Client: The target is a single-stranded DNA-binding protein from Peptoniphilus: MNKVFLNGNLCKEPELHYTTTGKAICQVSIAVRATEDRSDFILLKAWTKTAELLCQYCNKGDKITVEGRLTSEKYQKDGKDAYISYVTIDKLAFGFKPKGGNNEN

The starting nanobody, numbered sequentially, is: QVQLQESGGGLEQAGDSLRLSCAASGLPLSTANMGWFRQAPGKEREFVAYILGVNGKTYYTNSVKGRFTISRDNAKNTVYLQMNSLKPEDTAVYYCARTPVDIYDDSDDYNMYWGQGTQVTVSS

Computed backbone of the complex, before any changes:
Amino acid sequence: MNKVFLNGNLCKEPELHYTTTGKAICQVSIAVRATEDRSDFILLKAWTKTAELLCQYCNKGDKITVEGRLTSEKYQKDGKDAYISYVTIDKLAFGFKPKGGNNEN
Amino acid sequence: QVQLQESGGGLEQAGDSLRLSCAASGLPLSTANMGWFRQAPGKEREFVAYILGVNGKTYYTNSVKGRFTISRDNAKNTVYLQMNSLKPEDTAVYYCARTPVDIYDDSDDYNMYWGQGTQVTVSS
């Protein structure tokens, strides 16, 4: 079993991209409170409808709840193997928006 | 049922401008996320630009940022791609594409609807 549940605030404005086959993708980090003085910054990846939902309804700083799975990918960095871990989102829930910033919505 | 009709393709010279149109029927534009993809000869289809129906946010592939602008006219149920400073590398068939705005439910139904495409050719 590989399940992750996170509640926290989006670190940046979600940006939508599409693969060559037309699948939506979005990557963004979530800030999750670890202690009174520290947050953990966890990379999220969303696909297809979850990616579009994230970009449709969420802005930088918005509080969200994520259900997903931990994913690890190997890639090349300076000719060496490197690894990046992130949470692949399975489900989203939205909290109340924080006050301030852009009020256009 | 959703139908997408592209228009505005043609032959241009490098540095020229061209505007593509995509008229959507069957549902209001406010219920759709829409955009443009392109496929050059011998290459895979690639994302160009997208606009979200709910919030109007726009997204562009890096190679067109600053040159292309996506916009919409809800009264005409139409999405536009303004292409400025055209380059020979922009030569492709351009496809209009659409997904539903409200895909929030638990259904697995994620459908991307495609137009038939319009040819854009840019000569040097």

Consultant: All structures and binding effects here are computed predictions, not measurements.

Client: What happens with p.Asn33Thr, p.Tyr59Ile and p.Tyr104Gly in the binder?

Consultant: Asn33 in CDR1 hydrogen-bonds to target Glu52, Tyr59 in CDR2 rests against target Glu15 and Leu16, and Tyr104 in CDR3 has no lasting contact. The design ranks lower than the starting sequence and has no reliable pose, so the responsible mutation is unclear.

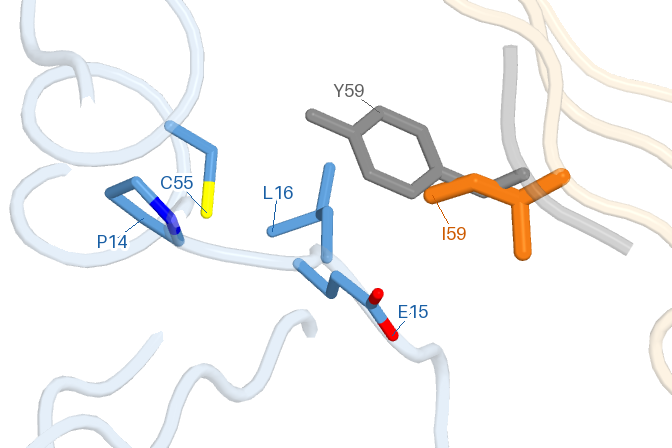
Binder p.Tyr59Ile near target Glu15 and Leu16, with the old side chain gray, the new one orange and target residues blue. Each close-up shows one of several predicted models, with close polar atoms joined by dashes; some don't hold up in repeat predictions, and the text doesn't count them.

Client: What about p.Leu52Trp, p.Asn55Ser and p.Tyr110Thr?

Consultant: In CDR2, Leu52 lies against target Cys55 and Gln56, while Asn55 hydrogen-bonds to their backbone and touches Gln56. CDR3's Tyr110 covers target Thr48, Lys49 and Glu52, hydrogen-bonding to the last. These mutations are predicted to impair binding, leaving the placement uncertain. Tryptophan may crowd the target helix, or threonine may fall short of it.

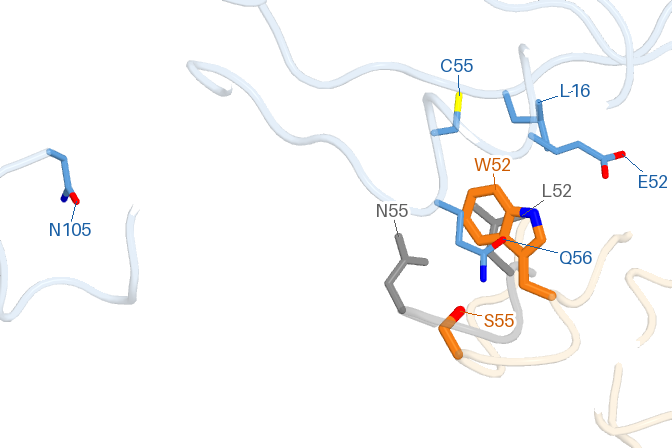
Binder p.Leu52Trp and p.Asn55Ser near target Leu16, Cys55 and Gln56.

Client: And p.Asn33Glu, p.Leu52Pro and p.Asp102Phe?

Consultant: Asn33 and Leu52 both meet that helix, whereas CDR3's Asp102 has no steady partner. I expect a weaker binder, and no dependable complex emerges. Glutamate could repel target Glu52 and proline could distort CDR2, but neither is tested alone.

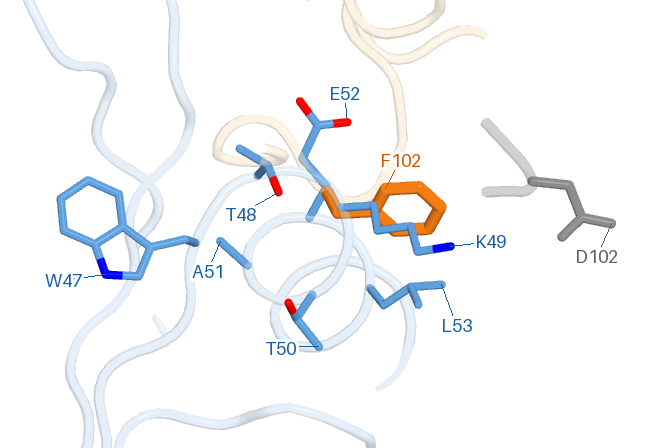
Binder p.Asp102Phe, overlaid on the parent pose near target Thr48, Lys49 and Glu52.

Client: Suppose we combine p.Val54Thr, p.Asn55Thr and p.Tyr110Glu.

Consultant: Besides the helix contacts of Asn55 and Tyr110, this involves CDR2's Val54, which touches target Gln56 and Tyr57. The combination ranks lower, with its docking unresolved. Replacing an aromatic ring with a negative charge near target Glu52 is one plausible cause.

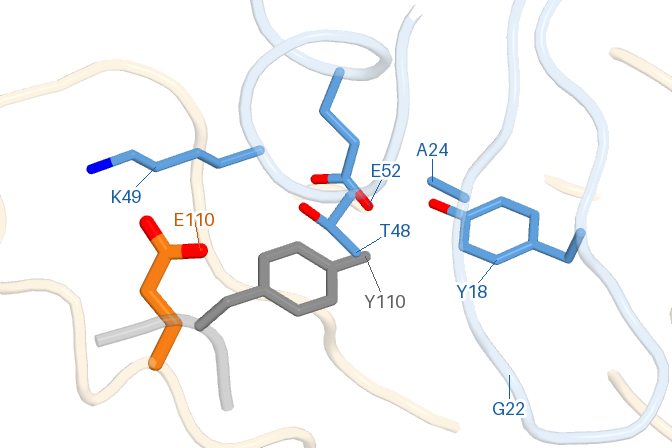
Binder p.Tyr110Glu, overlaid on the parent pose near target Thr48, Lys49 and Glu52.

Client: How does p.Ile103Arg do alone?

Consultant: Ile103 in CDR3 makes a hydrophobic contact with target Leu53. Arginine is predicted to impair binding. There is no trustworthy pose to inspect, but a long, charged side chain probably suits that nonpolar spot poorly.

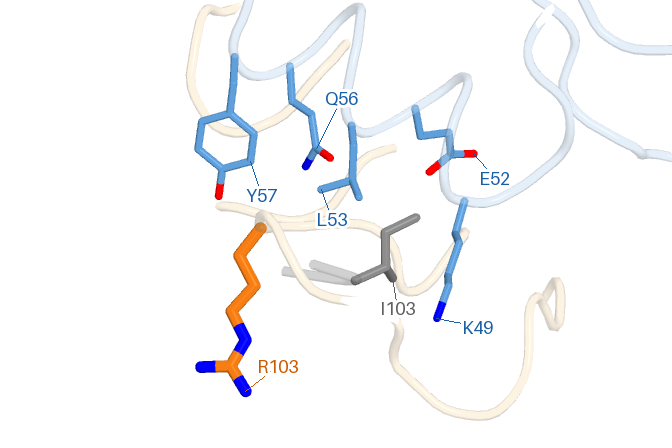
Binder p.Ile103Arg, overlaid on the parent pose near target Leu53 and Tyr57.

Client: Next is p.Tyr59Leu with p.Tyr104Pro and p.Tyr110Leu.

Consultant: Tyr59 lies on the target's Glu15 loop and Tyr110 on the start of the helix, while Tyr104 has no regular partner. This design is expected to be a weaker binder, without a settled position. Leucines lack tyrosine's flat ring and hydroxyl, though proline could also disturb CDR3.

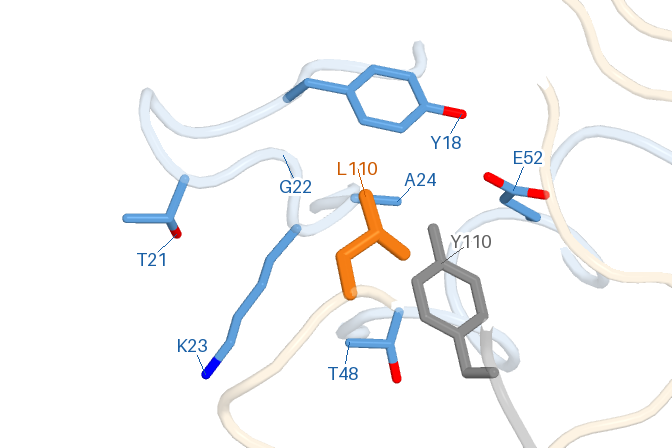
Binder p.Tyr110Leu, overlaid on the parent pose near target Tyr18, Thr48 and Glu52.

Client: What if the only mutation is p.Tyr110Phe?

Consultant: That keeps the ring and removes the hydroxyl that can hydrogen-bond to target Glu52. It ranks lower, and the pose becomes uncertain. Since nothing else changes, the hydroxyl appears important, which may also help explain the other designs that replace Tyr110.

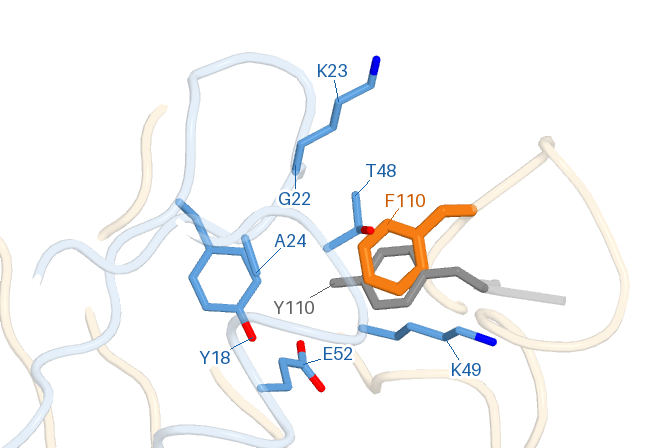
Binder p.Tyr110Phe, overlaid on the parent pose near target Gly22, Lys49 and Glu52.

Client: And p.Lys57Leu?

Consultant: CDR2's Lys57 forms a salt bridge with target Glu13 and hydrogen-bonds to target Asn59 and the backbone of Cys55 and Cys58. The prediction is a weaker binder with no clear docking. Leucine has neither charge nor side-chain donors, so it presumably cannot hold this polar site at the helix's end.

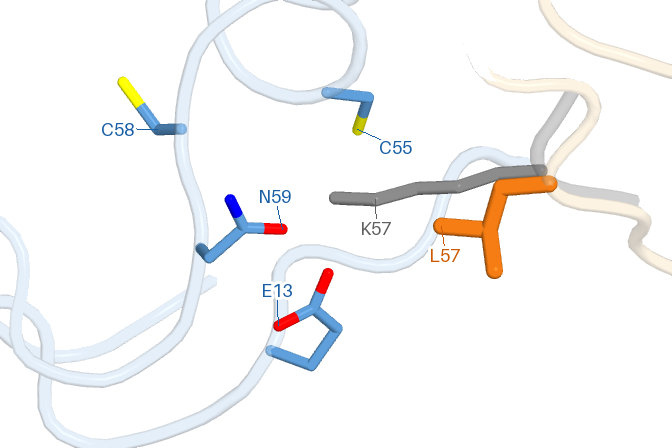
Binder p.Lys57Leu, overlaid on the parent pose near target Glu13, Cys55, Cys58 and Asn59.

Client: What does p.Asn55Thr do by itself?

Consultant: Asn55 reaches the backbone of target Cys55 and Gln56. Threonine is predicted to impair binding and gives no reliable complex. Its branching close to the backbone may fit this CDR2 turn badly.

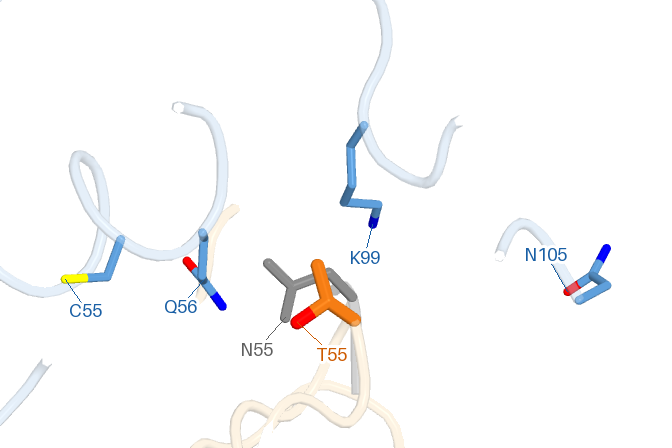
Binder p.Asn55Thr near target Cys55 and Gln56.

Client: How about p.Asp102Gly, p.Tyr104His and p.Tyr110Val?

Consultant: Of these CDR3 residues, only Tyr110 steadily engages the target, around Glu52. The design ranks lower and cannot be placed with confidence, consistent with losing Tyr110's hydroxyl, though the other mutations may contribute. The parent sequence is still the starting one.

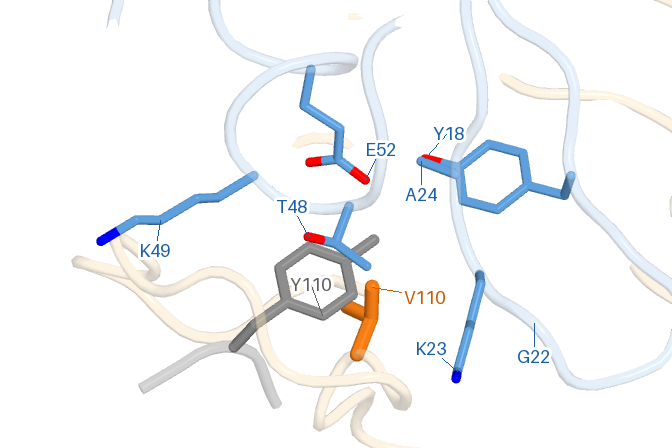
Binder p.Tyr110Val, overlaid on the parent pose near target Thr48, Lys49 and Glu52.

Client: Then p.Asn55Ser, p.Pro100Lys and p.Tyr104Phe?

Consultant: Asn55 bonds to the helix backbone, CDR3's Pro100 grazes target Glu52, and Tyr104 has no persistent contact. This design ranks higher and becomes the parent sequence. Ser55 only brushes target Gln56, and neither Lys100 nor Phe104 finds a steady partner. Binder Val101 gains packing against target Glu52 and Leu53, while binder Ile103 loses Leu53. CDR3 may settle differently, but the contacts single out no mutation.

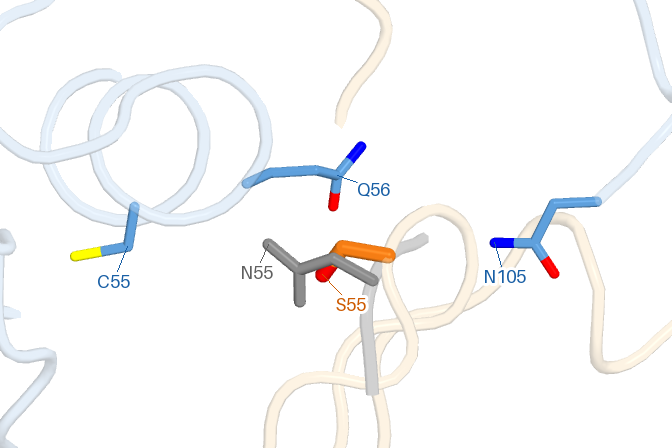
Binder p.Asn55Ser near target Cys55 and Gln56.

Client: On that parent sequence, what does p.Val101Tyr do?

Consultant: Val101 in CDR3 sits against target Lys49, Glu52 and Leu53. Tyrosine is predicted to improve binding greatly and is carried forward. It keeps those contacts and adds a hydrogen bond to Glu52. The pose shifts, and binder Ser55 now packs against and hydrogen-bonds to target Gln56. The larger ring probably covers the helix more fully, and the repositioning may help too.

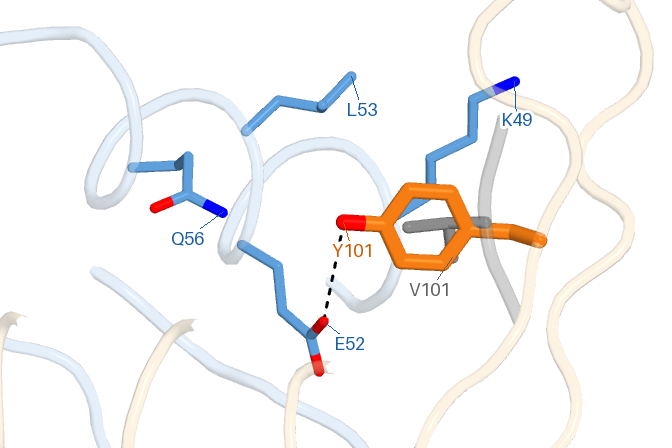
Binder p.Val101Tyr near target Lys49, Glu52, Leu53 and Gln56.

Client: What about p.Phe104Asp?

Consultant: In the current parent sequence, Phe104 touches target Pro98 and Gly101, in the C-terminal tail. Aspartate ranks far lower and makes no lasting contact. Binder Ile103 also leaves target Leu53 and Tyr57, and binder Tyr110 loses a hydrogen bond to target Gly22's backbone. The nonpolar ring may therefore help position the surrounding loop.

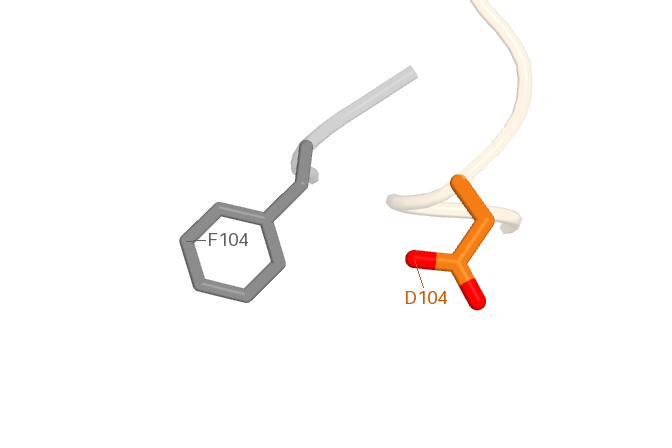
Binder p.Phe104Asp, with the parent binder overlaid on the new pose and no target residue near enough to draw.

Client: And p.Val54Leu, p.Thr99Ser and p.Asn111Gln?

Consultant: Val54 now touches only target Gln56. In CDR3, Thr99 packs against and hydrogen-bonds to target Glu52, and Asn111 has no stable partner. The result is expected to be a stronger binder and becomes the parent sequence. Leu54 reaches both Gln56 and Tyr57 of the target, Ser99 keeps the hydrogen bond, and Gln111 stays unengaged. Binder Ser55 and Ile103 lose some packing, and binder Tyr110 loses a bond to target Ala24's backbone. Leucine's longer reach may help, but it is not tested separately.

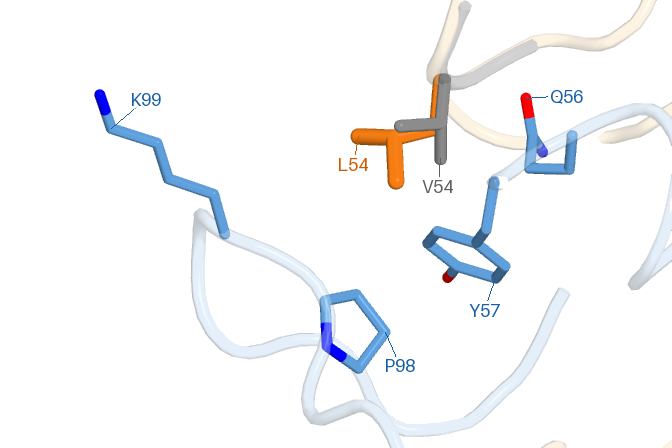
Binder p.Val54Leu near target Gln56 and Tyr57.

Client: What follows from p.Tyr101Asn, p.Ser107Phe and p.Asp109Thr?

Consultant: Tyr101 grips the helix and also contacts target Asn105. Further along CDR3, Ser107's backbone hydrogen-bonds to target Lys49, with which Asp109 forms a salt bridge. These mutations are predicted to impair binding severely. Asn101 retains the Glu52 hydrogen bond and Leu53 contact, but Phe107 and Thr109 engage nothing steadily, and framework Phe47 loses target His17. All the mutated positions let go of Lys49, which likely matters alongside the missing ring.

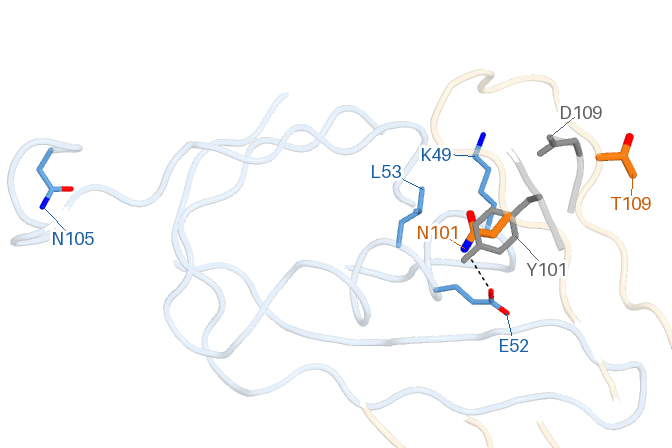
Binder p.Tyr101Asn and p.Asp109Thr near target Lys49, Glu52 and Leu53.

Client: How do p.Lys57Tyr, p.Arg98Asn and p.Asp105Tyr fare?

Consultant: Lys57 holds the polar site around target Glu13, binder Arg98 only skims target Asn105, and the backbone of binder Asp105 hydrogen-bonds to target Lys49. I expect a much weaker binder, and its pose is unresolved. Losing Lys57 is a likely contributor, given the result with leucine there.

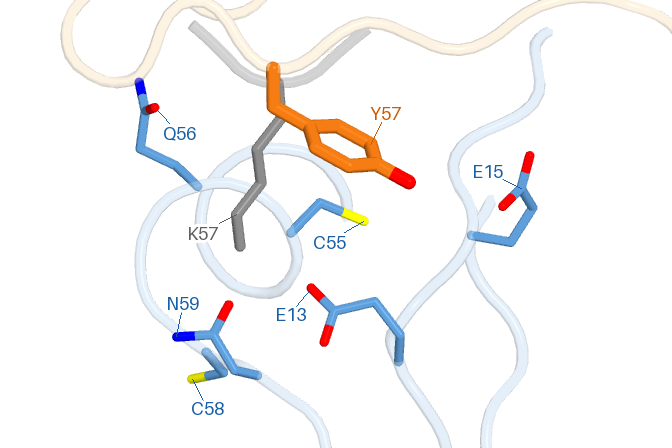
Binder p.Lys57Tyr, overlaid on the parent pose near target Glu13, Cys55, Cys58 and Asn59.

Client: And p.Leu52Tyr, p.Tyr101Val and p.Phe104Tyr?

Consultant: Leu52 nestles against target Leu16, Cys55 and Gln56, Tyr101 spans target Lys49, Glu52, Leu53 and Asn105, and Phe104 touches target Pro98. The design ranks far lower, with no credible placement. Restoring valine probably undoes the gain from Tyr101, and tyrosine may be too bulky at binder position 52.

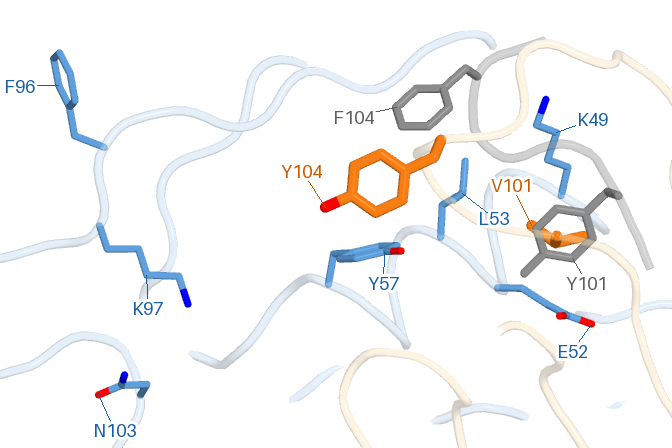
Binder p.Tyr101Val and p.Phe104Tyr near target Lys49, Glu52, Leu53 and Tyr57.

Client: Which design is best overall?

Consultant: It carries p.Val54Leu, p.Asn55Ser, p.Thr99Ser, p.Pro100Lys, p.Val101Tyr, p.Tyr104Phe and p.Asn111Gln. It ranks far higher than the start, with a confidently predicted interface: QVQLQESGGGLEQAGDSLRLSCAASGLPLSTANMGWFRQAPGKEREFVAYILGLSGKTYYTNSVKGRFTISRDNAKNTVYLQMNSLKPEDTAVYYCARSKYDIFDDSDDYQMYWGQGTQVTVSS

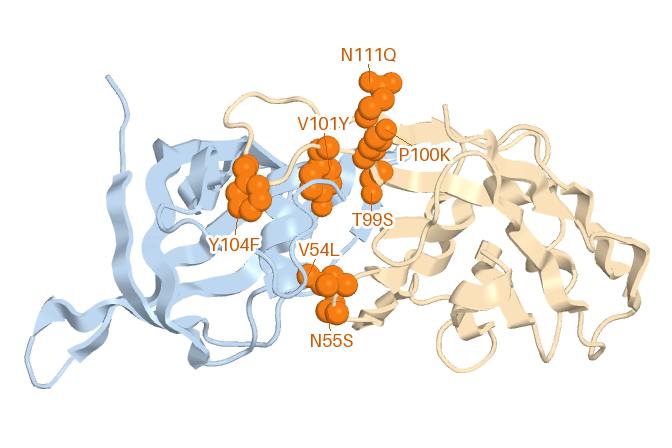
The final complex, with the target pale blue, the binder pale orange and the mutated side chains as orange spheres.

Client: What does this target want from a binder?

Consultant: The predictions favor covering the target helix from Lys49 to Tyr57 with both packing and hydrogen bonds. Binder Tyr101 and Tyr110 supply both, bonding to target Glu52 along with binder Asn33 and Ser99. Binder Lys57 provides a positive charge and hydrogen-bond donors near target Glu13, while Asp109 and the CDR3 backbone hold target Lys49.

Nonpolar side chains suit binder positions 52, 54, 103 and 104, and small, polar Ser55 meets target Gln56. Binder Phe37, Phe47, Tyr50 and Met112 surround target Tyr18, although no design tests them.

The single mutations argue against removing Tyr110's hydroxyl, making position 57 hydrophobic, or introducing Thr55, Arg103 or Asp104. Shrinking Tyr101 also looks unfavorable, while the preferences at positions 52 and 54 are less certain because they rest on combined mutations.